User: What is the target, and where does the nanobody sit on it?
Target: MVINLSEGHSLVSNWVAELRDTEIQKDRMRFRRNLERIGEVAAYEISKILPAVDREVTTALGTANAQVLAEQPVLTTILRAGLPLHQGLLNYFDQADCAFVSAYRKHHPDGSFEIALEYYSSPDIEDRILILSDPMLATGASLVKRRSGLRYQNPELAEIIGSVLK
Starting nanobody: EVQLVESGGGVVQPGGSLRLSCAASGSYFEIIMMAWYRQAPGKQRELVALIISSGSTGSADSVKGRFTISRVNAKDTVYLQMNSLRPEDTALYYCYMEALVGSGEYEYWGQGTLVTVSS

Computed backbone of the complex, before any changes:
Amino acid sequence: MVINLSEGHSLVSNWVAELRDTEIQKDRMRFRRNLERIGEVAAYEISKILPAVDREVTTALGTANAQVLAEQPVLTTILRAGLPLHQGLLNYFDQADCAFVSAYRKHHPDGSFEIALEYYSSPDIEDRILILSDPMLATGASLVKRRSGLRYQNPELAEIIGSVLK
Amino acid sequence: EVQLVESGGGVVQPGGSLRLSCAASGSYFEIIMMAWYRQAPGKQRELVALIISSGSTGSADSVKGRFTISRVNAKDTVYLQMNSLRPEDTALYYCYMEALVGSGEYEYWGQGTLVTVSS
Repeated sequence: MVINLSEGHSLVSNWVAELRDTEIQKDRMRFRRNLERIGEVAAYEISKILPAVDREVTTALGTANAQVLAEQPVLTTILRAGLPLHQGLLNYFDQADCAFVSAYRKHHPDGSFEIALEYYSSPDIEDRILILSDPMLATGASLVKRRSGLRYQNPELAEIIGSVLK
Repeated sequence: EVQLVESGGGVVQPGGSLRLSCAASGSYFEIIMMAWYRQAPGKQRELVALIISSGSTGSADSVKGRFTISRVNAKDTVYLQMNSLRPEDTALYYCYMEALVGSGEYEYWGQGTLVTVSS
């Protein structure tokens, strides 16, 4: 599933326009803030497709049932360009663990290359839902290396973020 | 004008502990992330641990569970607590910071502090 937040008319369209504008993008504070804003909207949209459970809550008007997030995801980002988008996700998934990824070209003697990934995380993230924030969603080569190990438990969710930045 | 000053390196036996510190000083800046890198003789510099502005951290698999990066309430000092040190941790350790200064994003490196783990 791919959700393109910039399709249609919304404030996301305004922020994407500013990110692409050759003059406005020179304001690095605004550039980072707009990426953060996009991350916040992406968190809202992603939360709609994450597993939820029913929870009884006590309100001033009595007891109500609500569907709440079953578990927090692990917010994973490609260093360093992904950090503003990552912050936007974290502002809403504020109990999530974090992981960080470096991607680089590993050159082979025959002139070919592969995309190599190095991972940096605070806890083990085995069997966790990963949300990958990548402001420059790479070709399939980058994603293939990412699928090894514990970094991707739900790859469909990881692609939602990448489509925002087209 | 922004400067990073590391301290805390030294010689320690295997299994020992050290605490590195890095103080950032200079004109007004807004920290995006701070990190520790290391470079052993004959090897490429590698990222060891990082902390971002939110306080979230990450560390390389080779040091996970042994090294902890942290930041004190002031935004300008970061620490690397290194426990259960091994000979392969011997390296020159560099403090790194990415920060906003005025309208620009800049990278800063410290001079490095040497950690030697030997019996």

Advisor: It is uracil phosphoribosyltransferase from Bacteroidota, possibly just one domain. The site combines the target's basic R28, R32 and R80, a hydrophobic patch around L79, L83, F100 and Y120, and a strand running through S121. Numbering is sequential along each chain, with no antibody scheme. Every structure and outcome here is computed, with no experiment behind it.

User: Do the nanobody replacements L100M, S103N and E107D improve complementarity with the target?

Advisor: Yes, predicted binding improves, and this candidate becomes the baseline. In CDR3, M100 keeps leucine's contacts with target M29 and R32 and adds R28. Where serine only grazes the target, N103 hydrogen-bonds to D27 and the M29 backbone. D107 preserves the salt bridge to target R80. The added contacts may explain the gain, but no replacement is isolated.

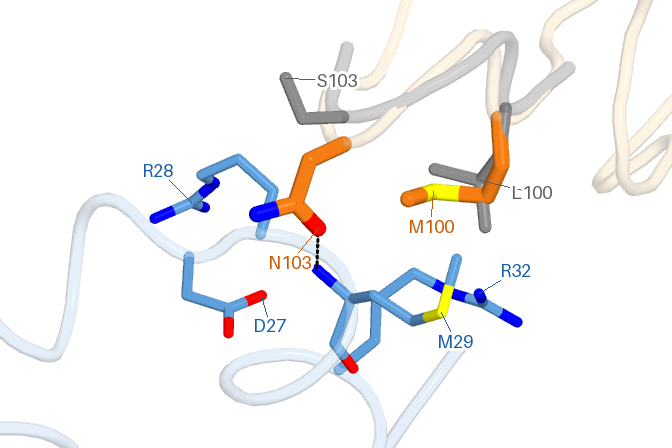
L100M and S103N beside target D27, R28, M29 and R32, with old side chains gray, new ones orange and target residues blue. The close-ups each come from a single predicted structure, whose polar contacts are dashed; only those that persist from model to model count as bonds in the text.

User: Would you keep or drop S54D with S59H?

Advisor: Drop it; predicted binding suffers badly. In the baseline, these CDR2 serines lie lightly against the target, S54 by Q87 and L90, and S59 along Y119 to S121. The candidate has no reliable pose, so I cannot tell whether the added charge or bulk is responsible.

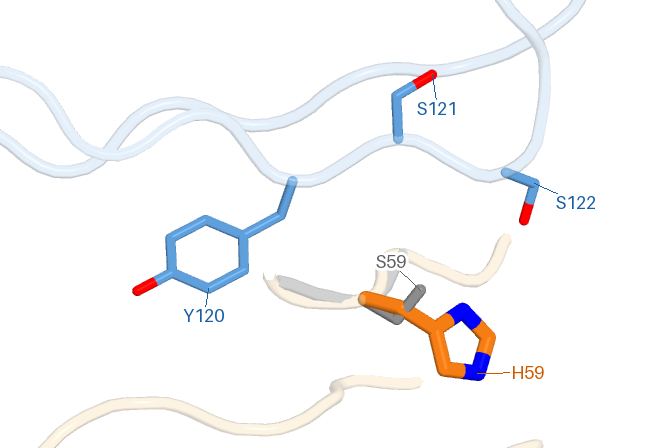
S59H overlaid on the baseline pose near target Y120, S121 and S122.

User: What does E30D do to affinity?

Advisor: Leaves it about the same in the prediction, so the baseline stays. This CDR1 residue goes from brushing target R32 to brushing M29, and framework L47 loses a backbone hydrogen bond to target Y120. Position 30 seems peripheral.

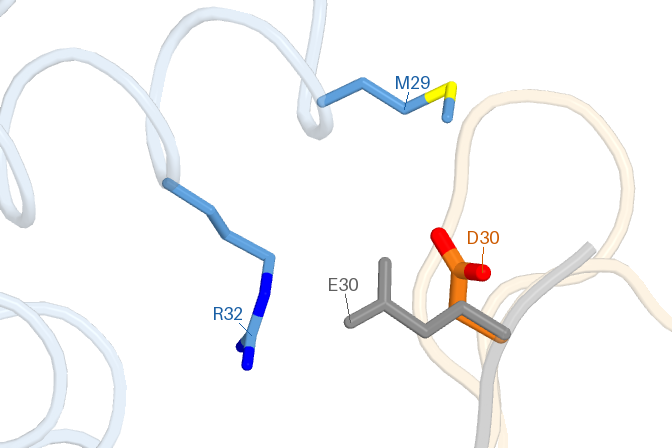
E30D near target M29 and R32.

User: Do Y96Q and N103L improve the fit?

Advisor: No, modelled binding worsens, and neither is kept. In CDR3, Y96 packs against and hydrogen-bonds to target R80, which glutamine hardly reaches. Leucine's side chain cannot make N103's hydrogen bonds to target D27 and M29. Either loss could matter.

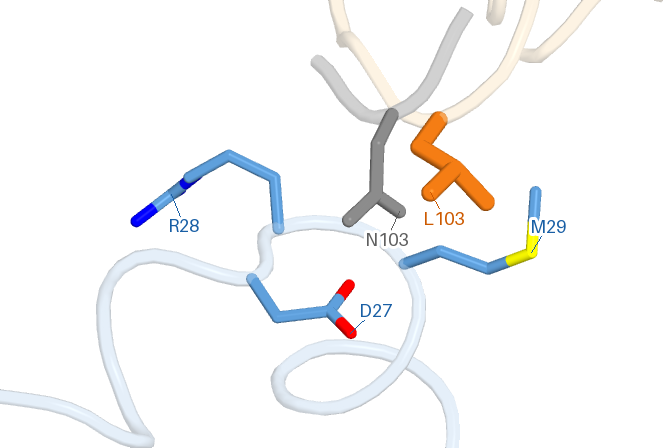
N103L beside target D27, R28 and M29.

User: Keep or drop S54I, G58D and E105G?

Advisor: Drop them; predicted binding is far worse, with no dependable pose. Glycine removes CDR3 E105's salt bridge to target R28 and its packing against R28 and R32. In CDR2, I54 adds bulk near target Q87, and D58 adds charge near F100 and Y120. Their effects cannot be separated.

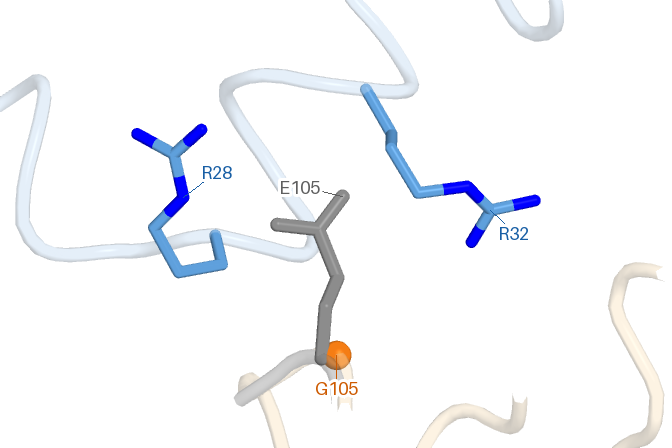
E105G overlaid on the baseline pose near target R28 and R32.

User: How does S56P affect affinity?

Advisor: Raises it in the prediction, making this the new baseline. Serine rests against target C98, while proline also reaches L90. The nanobody's S54 gains a hydrogen bond to target Q87, although L47 loses its backbone bond to Y120 and M100 its contact with R32. The ring probably suits this nonpolar spot and may steady CDR2.

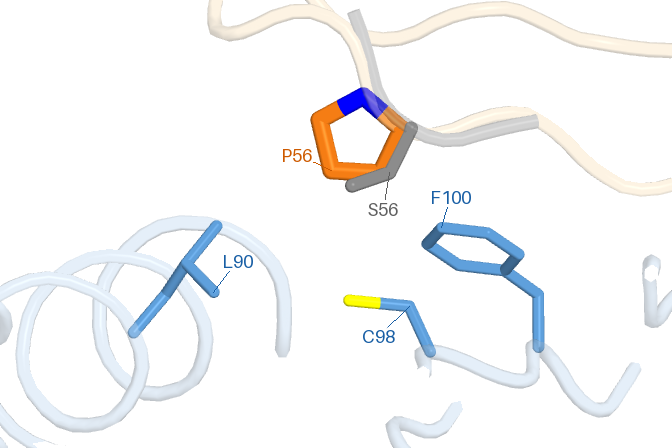
S56P beside target L90, C98 and F100.

User: Does I32A make a better interface?

Advisor: No, computed binding is much worse, so I32 stays. This CDR1 isoleucine lies against target R32, whereas alanine makes no lasting contact. The nanobody also loses M33's packing on target R80, and both M100's packing and N103's backbone bond with R28. I32 therefore seems to support its neighbours too.

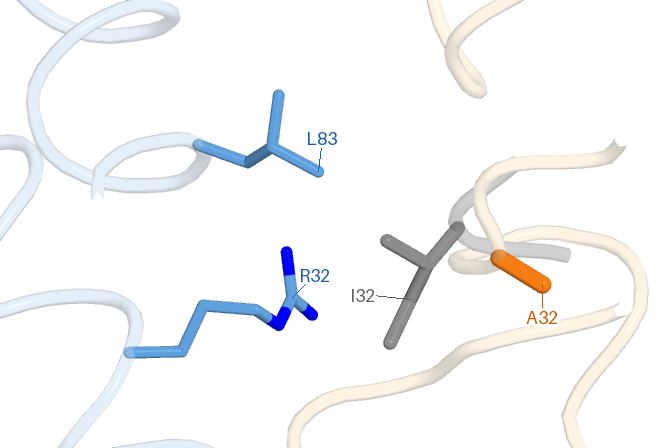
I32A near target R32 and L83.

User: Would you keep T57N with S59G?

Advisor: No; predicted binding falls sharply, and no confident placement emerges. In the baseline, T57 hydrogen-bonds to target S122 through its backbone and side chain, and S59 pairs backbone to backbone with S121. A changed side chain at 57 or a more flexible backbone at 59 could upset that pairing.

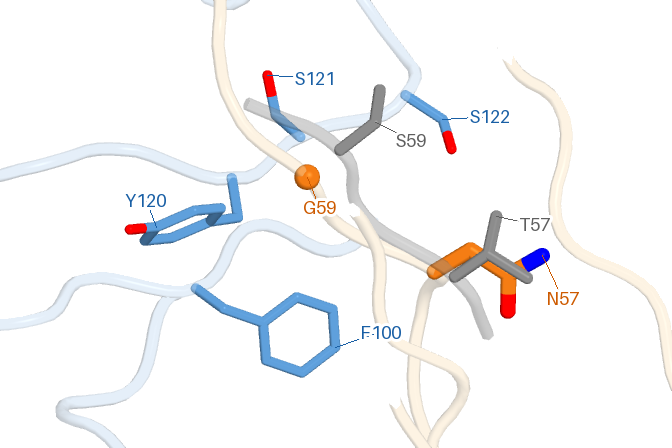
T57N and S59G overlaid on the baseline pose near target F100 and Y120 to S122.

User: What happens to affinity with I32V, G58D and N103L?

Advisor: It is predicted to drop steeply, so the baseline stands. Valine shortens the side chain against target R32, aspartate may crowd the space by Y120, and leucine replaces a polar contact with D27. Without a trustworthy pose, these remain possibilities.

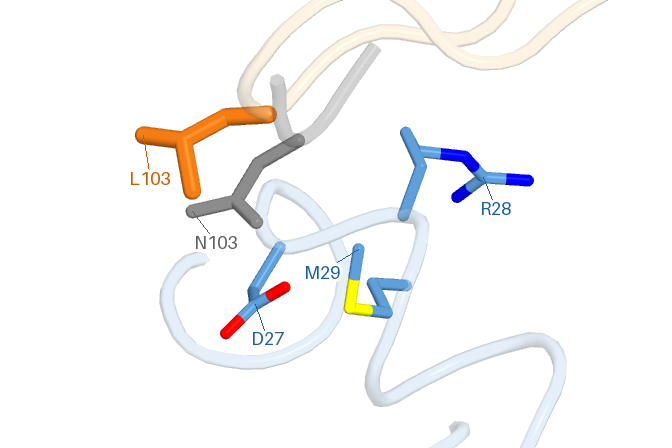
N103L overlaid on the baseline pose near target D27, R28 and M29.

User: Does S54D alone improve complementarity?

Advisor: No, modelled binding worsens greatly, with no reliable pose, and it is discarded. S54 hydrogen-bonds to target Q87, near the nonpolar L90, where a charge may be hard to accommodate. This replacement could account for the earlier result with S59H, leaving histidine's own effect unknown.

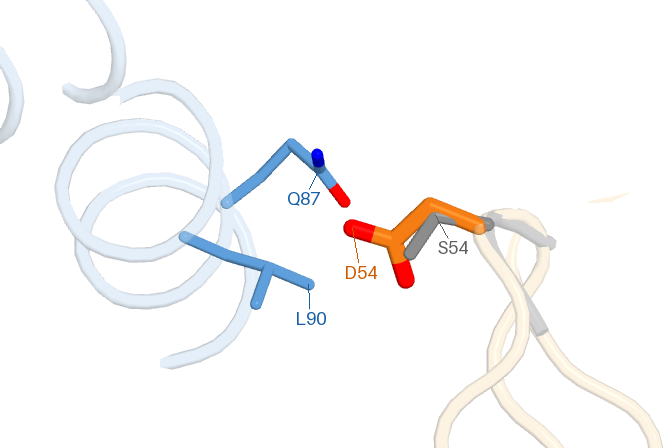
S54D overlaid on the baseline pose near target Q87 and L90.

User: Keep or drop E98W with Y106E?

Advisor: Keep it as the baseline; predicted binding improves. In CDR3, E98 by now scarcely touches target R80, whereas tryptophan packs against R80 and L83. Position 106 has no steady contact either way. The gain comes despite losing N103's backbone bond to target R28 and E105's salt bridge to R32. An aromatic ring suits arginine and leucine neighbours, so W98 is the likelier cause, though it is not isolated.

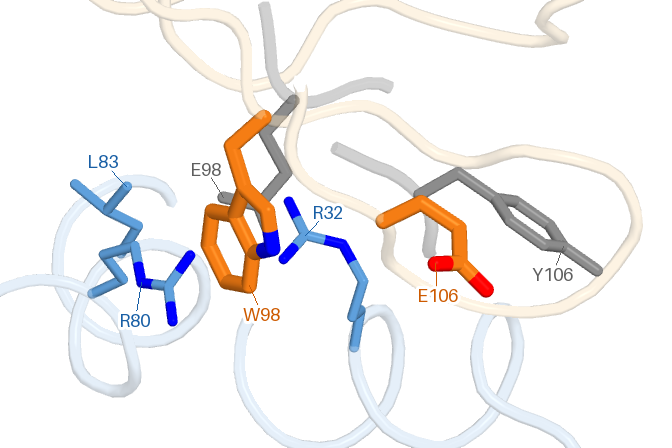
E98W and Y106E with target R32, R80 and L83.

User: What does I52V do to affinity?

Advisor: Little, by prediction, so the baseline stays. Both CDR2 side chains contact target L83 and F100, suggesting the extra carbon is dispensable. The nanobody's E105 regains its salt bridge to target R32 without evident benefit.

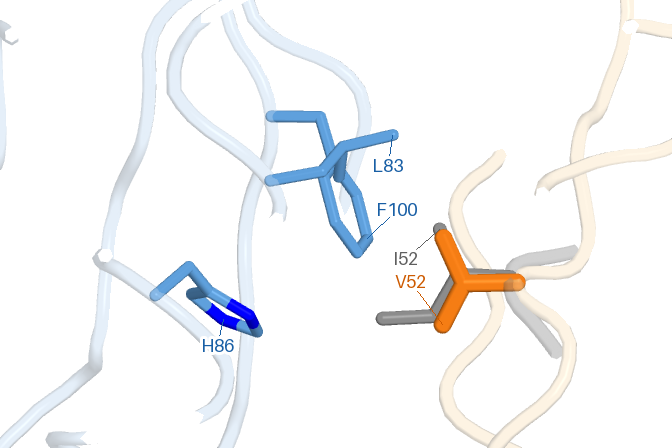
I52V beside target L83, H86 and F100.

User: Do I32L and I52V together improve the fit?

Advisor: No, computed binding is essentially unchanged, and neither is adopted. L32 meets target R32 as isoleucine does, V52 retains L83 and F100, and E105 again bridges to R32. Given the alanine result, hydrophobic bulk at 32 seems to matter more than exact branching.

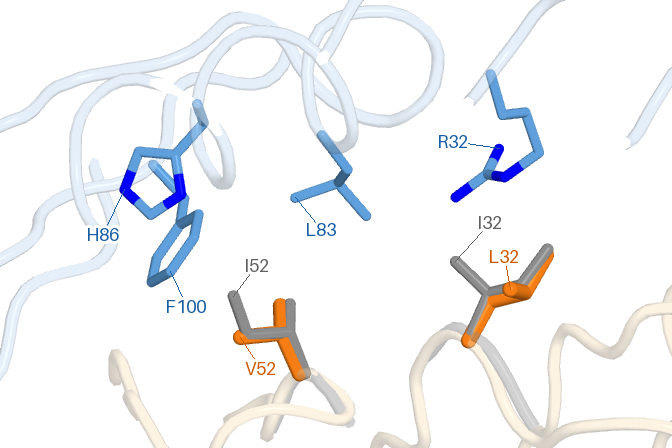
I52V and I32L with target R32, L83, H86 and F100.

User: Would you keep E30I, I32L and I52V?

Advisor: Either way; predicted binding hardly shifts, so the baseline remains. E30 has no steady contact, and I30 only skims target M29. L32 and V52 preserve the existing packing. The nanobody's W98 and E105 both gain contacts with target R32, to no clear advantage.

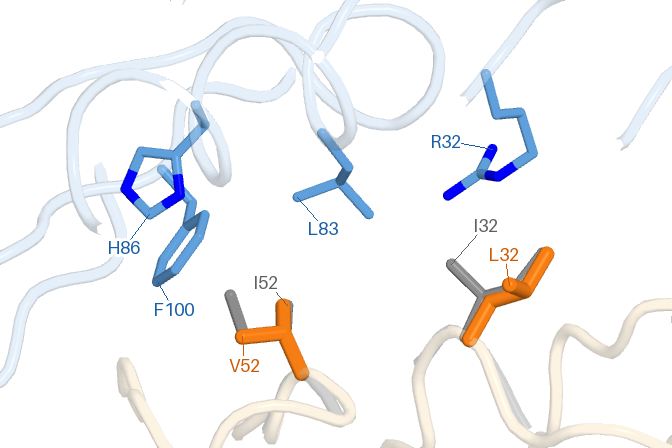
The I52V and I32L replacements near target R32, L83, H86 and F100.

User: How do S59A, N103S and D107G affect affinity?

Advisor: They leave predicted affinity about level and are not carried forward. A59 keeps the backbone bond to target S121, which needs no hydroxyl. However, S103 gives up the hydrogen bonds to target D27, R28 and M29, G107 loses the R80 salt bridge, and W98 loses target L83. The contacts do not explain why this costs so little.

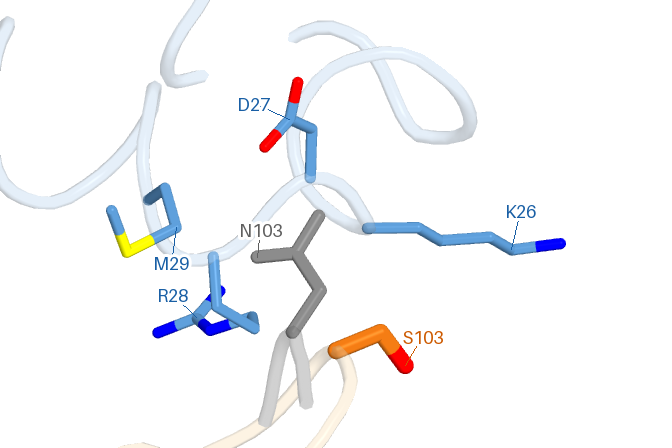
N103S near target K26, D27, R28 and M29.

User: Do I32T, L50F and G58A improve complementarity?

Advisor: No, modelled binding is far worse, and the baseline stands. T32 loses target R32 and only grazes L83. In CDR2, F50 keeps leucine's contacts with target L79, F100 and Y120, while A58 presses on Y120, which glycine only brushes. The nanobody's V101 gains target R28, but T57 loses a hydrogen bond to S122. Lost bulk at 32 or crowding in CDR2 could be responsible.

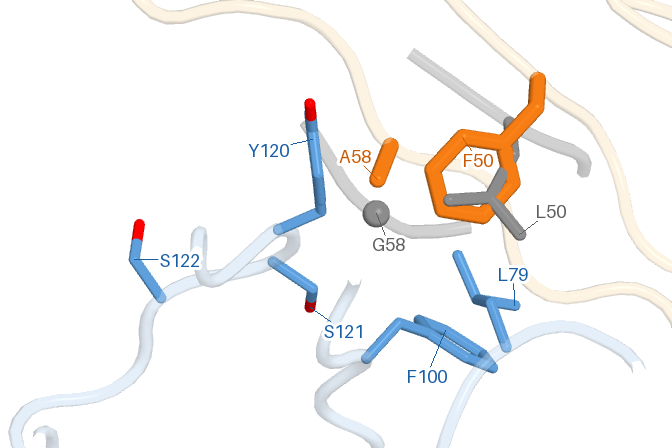
L50F and G58A beside target L79, F100 and Y120 to S122.

User: Keep or drop G58D with Y96R?

Advisor: Drop it; predicted binding suffers severely, with no dependable pose. Arginine replaces Y96's hydrogen bond to target R80 with a potentially repulsive charge. Every candidate replacing G58 fares far worse, suggesting little room by target Y120, though each carries other replacements.

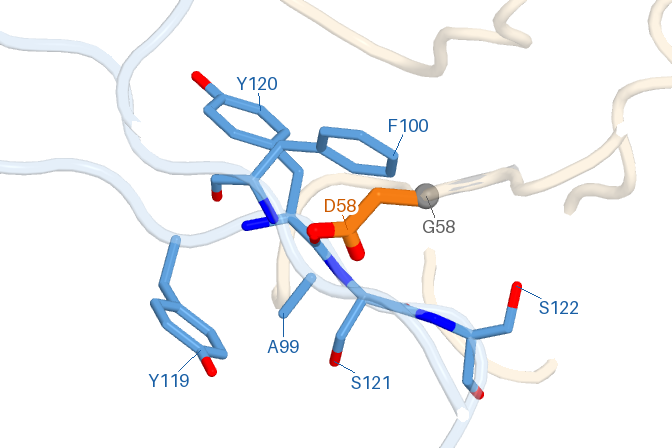
G58D overlaid on the baseline pose near target A99, F100 and Y119 to S122.

User: Which design is best overall?

Advisor: The one carrying S56P, E98W, L100M, S103N, Y106E and E107D. Its modelled interface is confident, and its predicted binding is far better than the start's.
Final nanobody: EVQLVESGGGVVQPGGSLRLSCAASGSYFEIIMMAWYRQAPGKQRELVALIISSGPTGSADSVKGRFTISRVNAKDTVYLQMNSLRPEDTALYYCYMWAMVGNGEEDYWGQGTLVTVSS

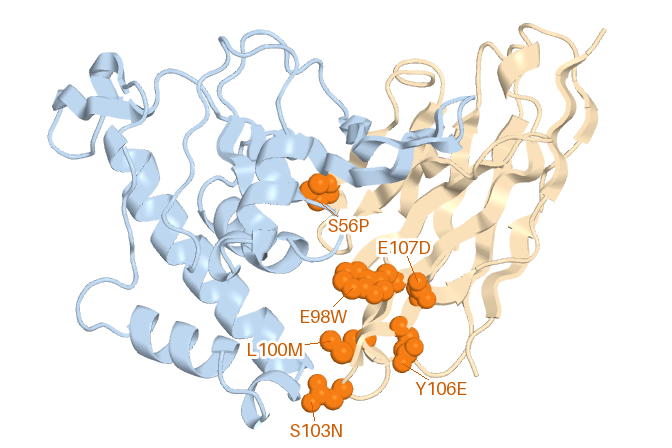
The final complex, target pale blue and nanobody pale orange, with side chains differing from the start as orange spheres.

User: What does this target want from a binder?

Advisor: The predictions favor a hydrophobic face, with nanobody M33, L47, L50, I52 or V52, and W98 covering target L79, R80, L83, F100 and Y120. They favor isoleucine or leucine at 32 against target R32, proline at 56 against L90 and C98, and serine at 54 by Q87. T57, G58 and serine or alanine at 59 suit the target's strand edge around S121.

In CDR3, the favored design places Y96 by target R80, and M100 and E105 against R28. N103 and D107 add polar contacts but appear less essential, and position 30 is tolerant. The clearest things to avoid are alanine at 32 and aspartate at 54. Replacing T57, G58, Y96 or E105, or putting leucine at 103, also looks risky, though that evidence comes only from combinations.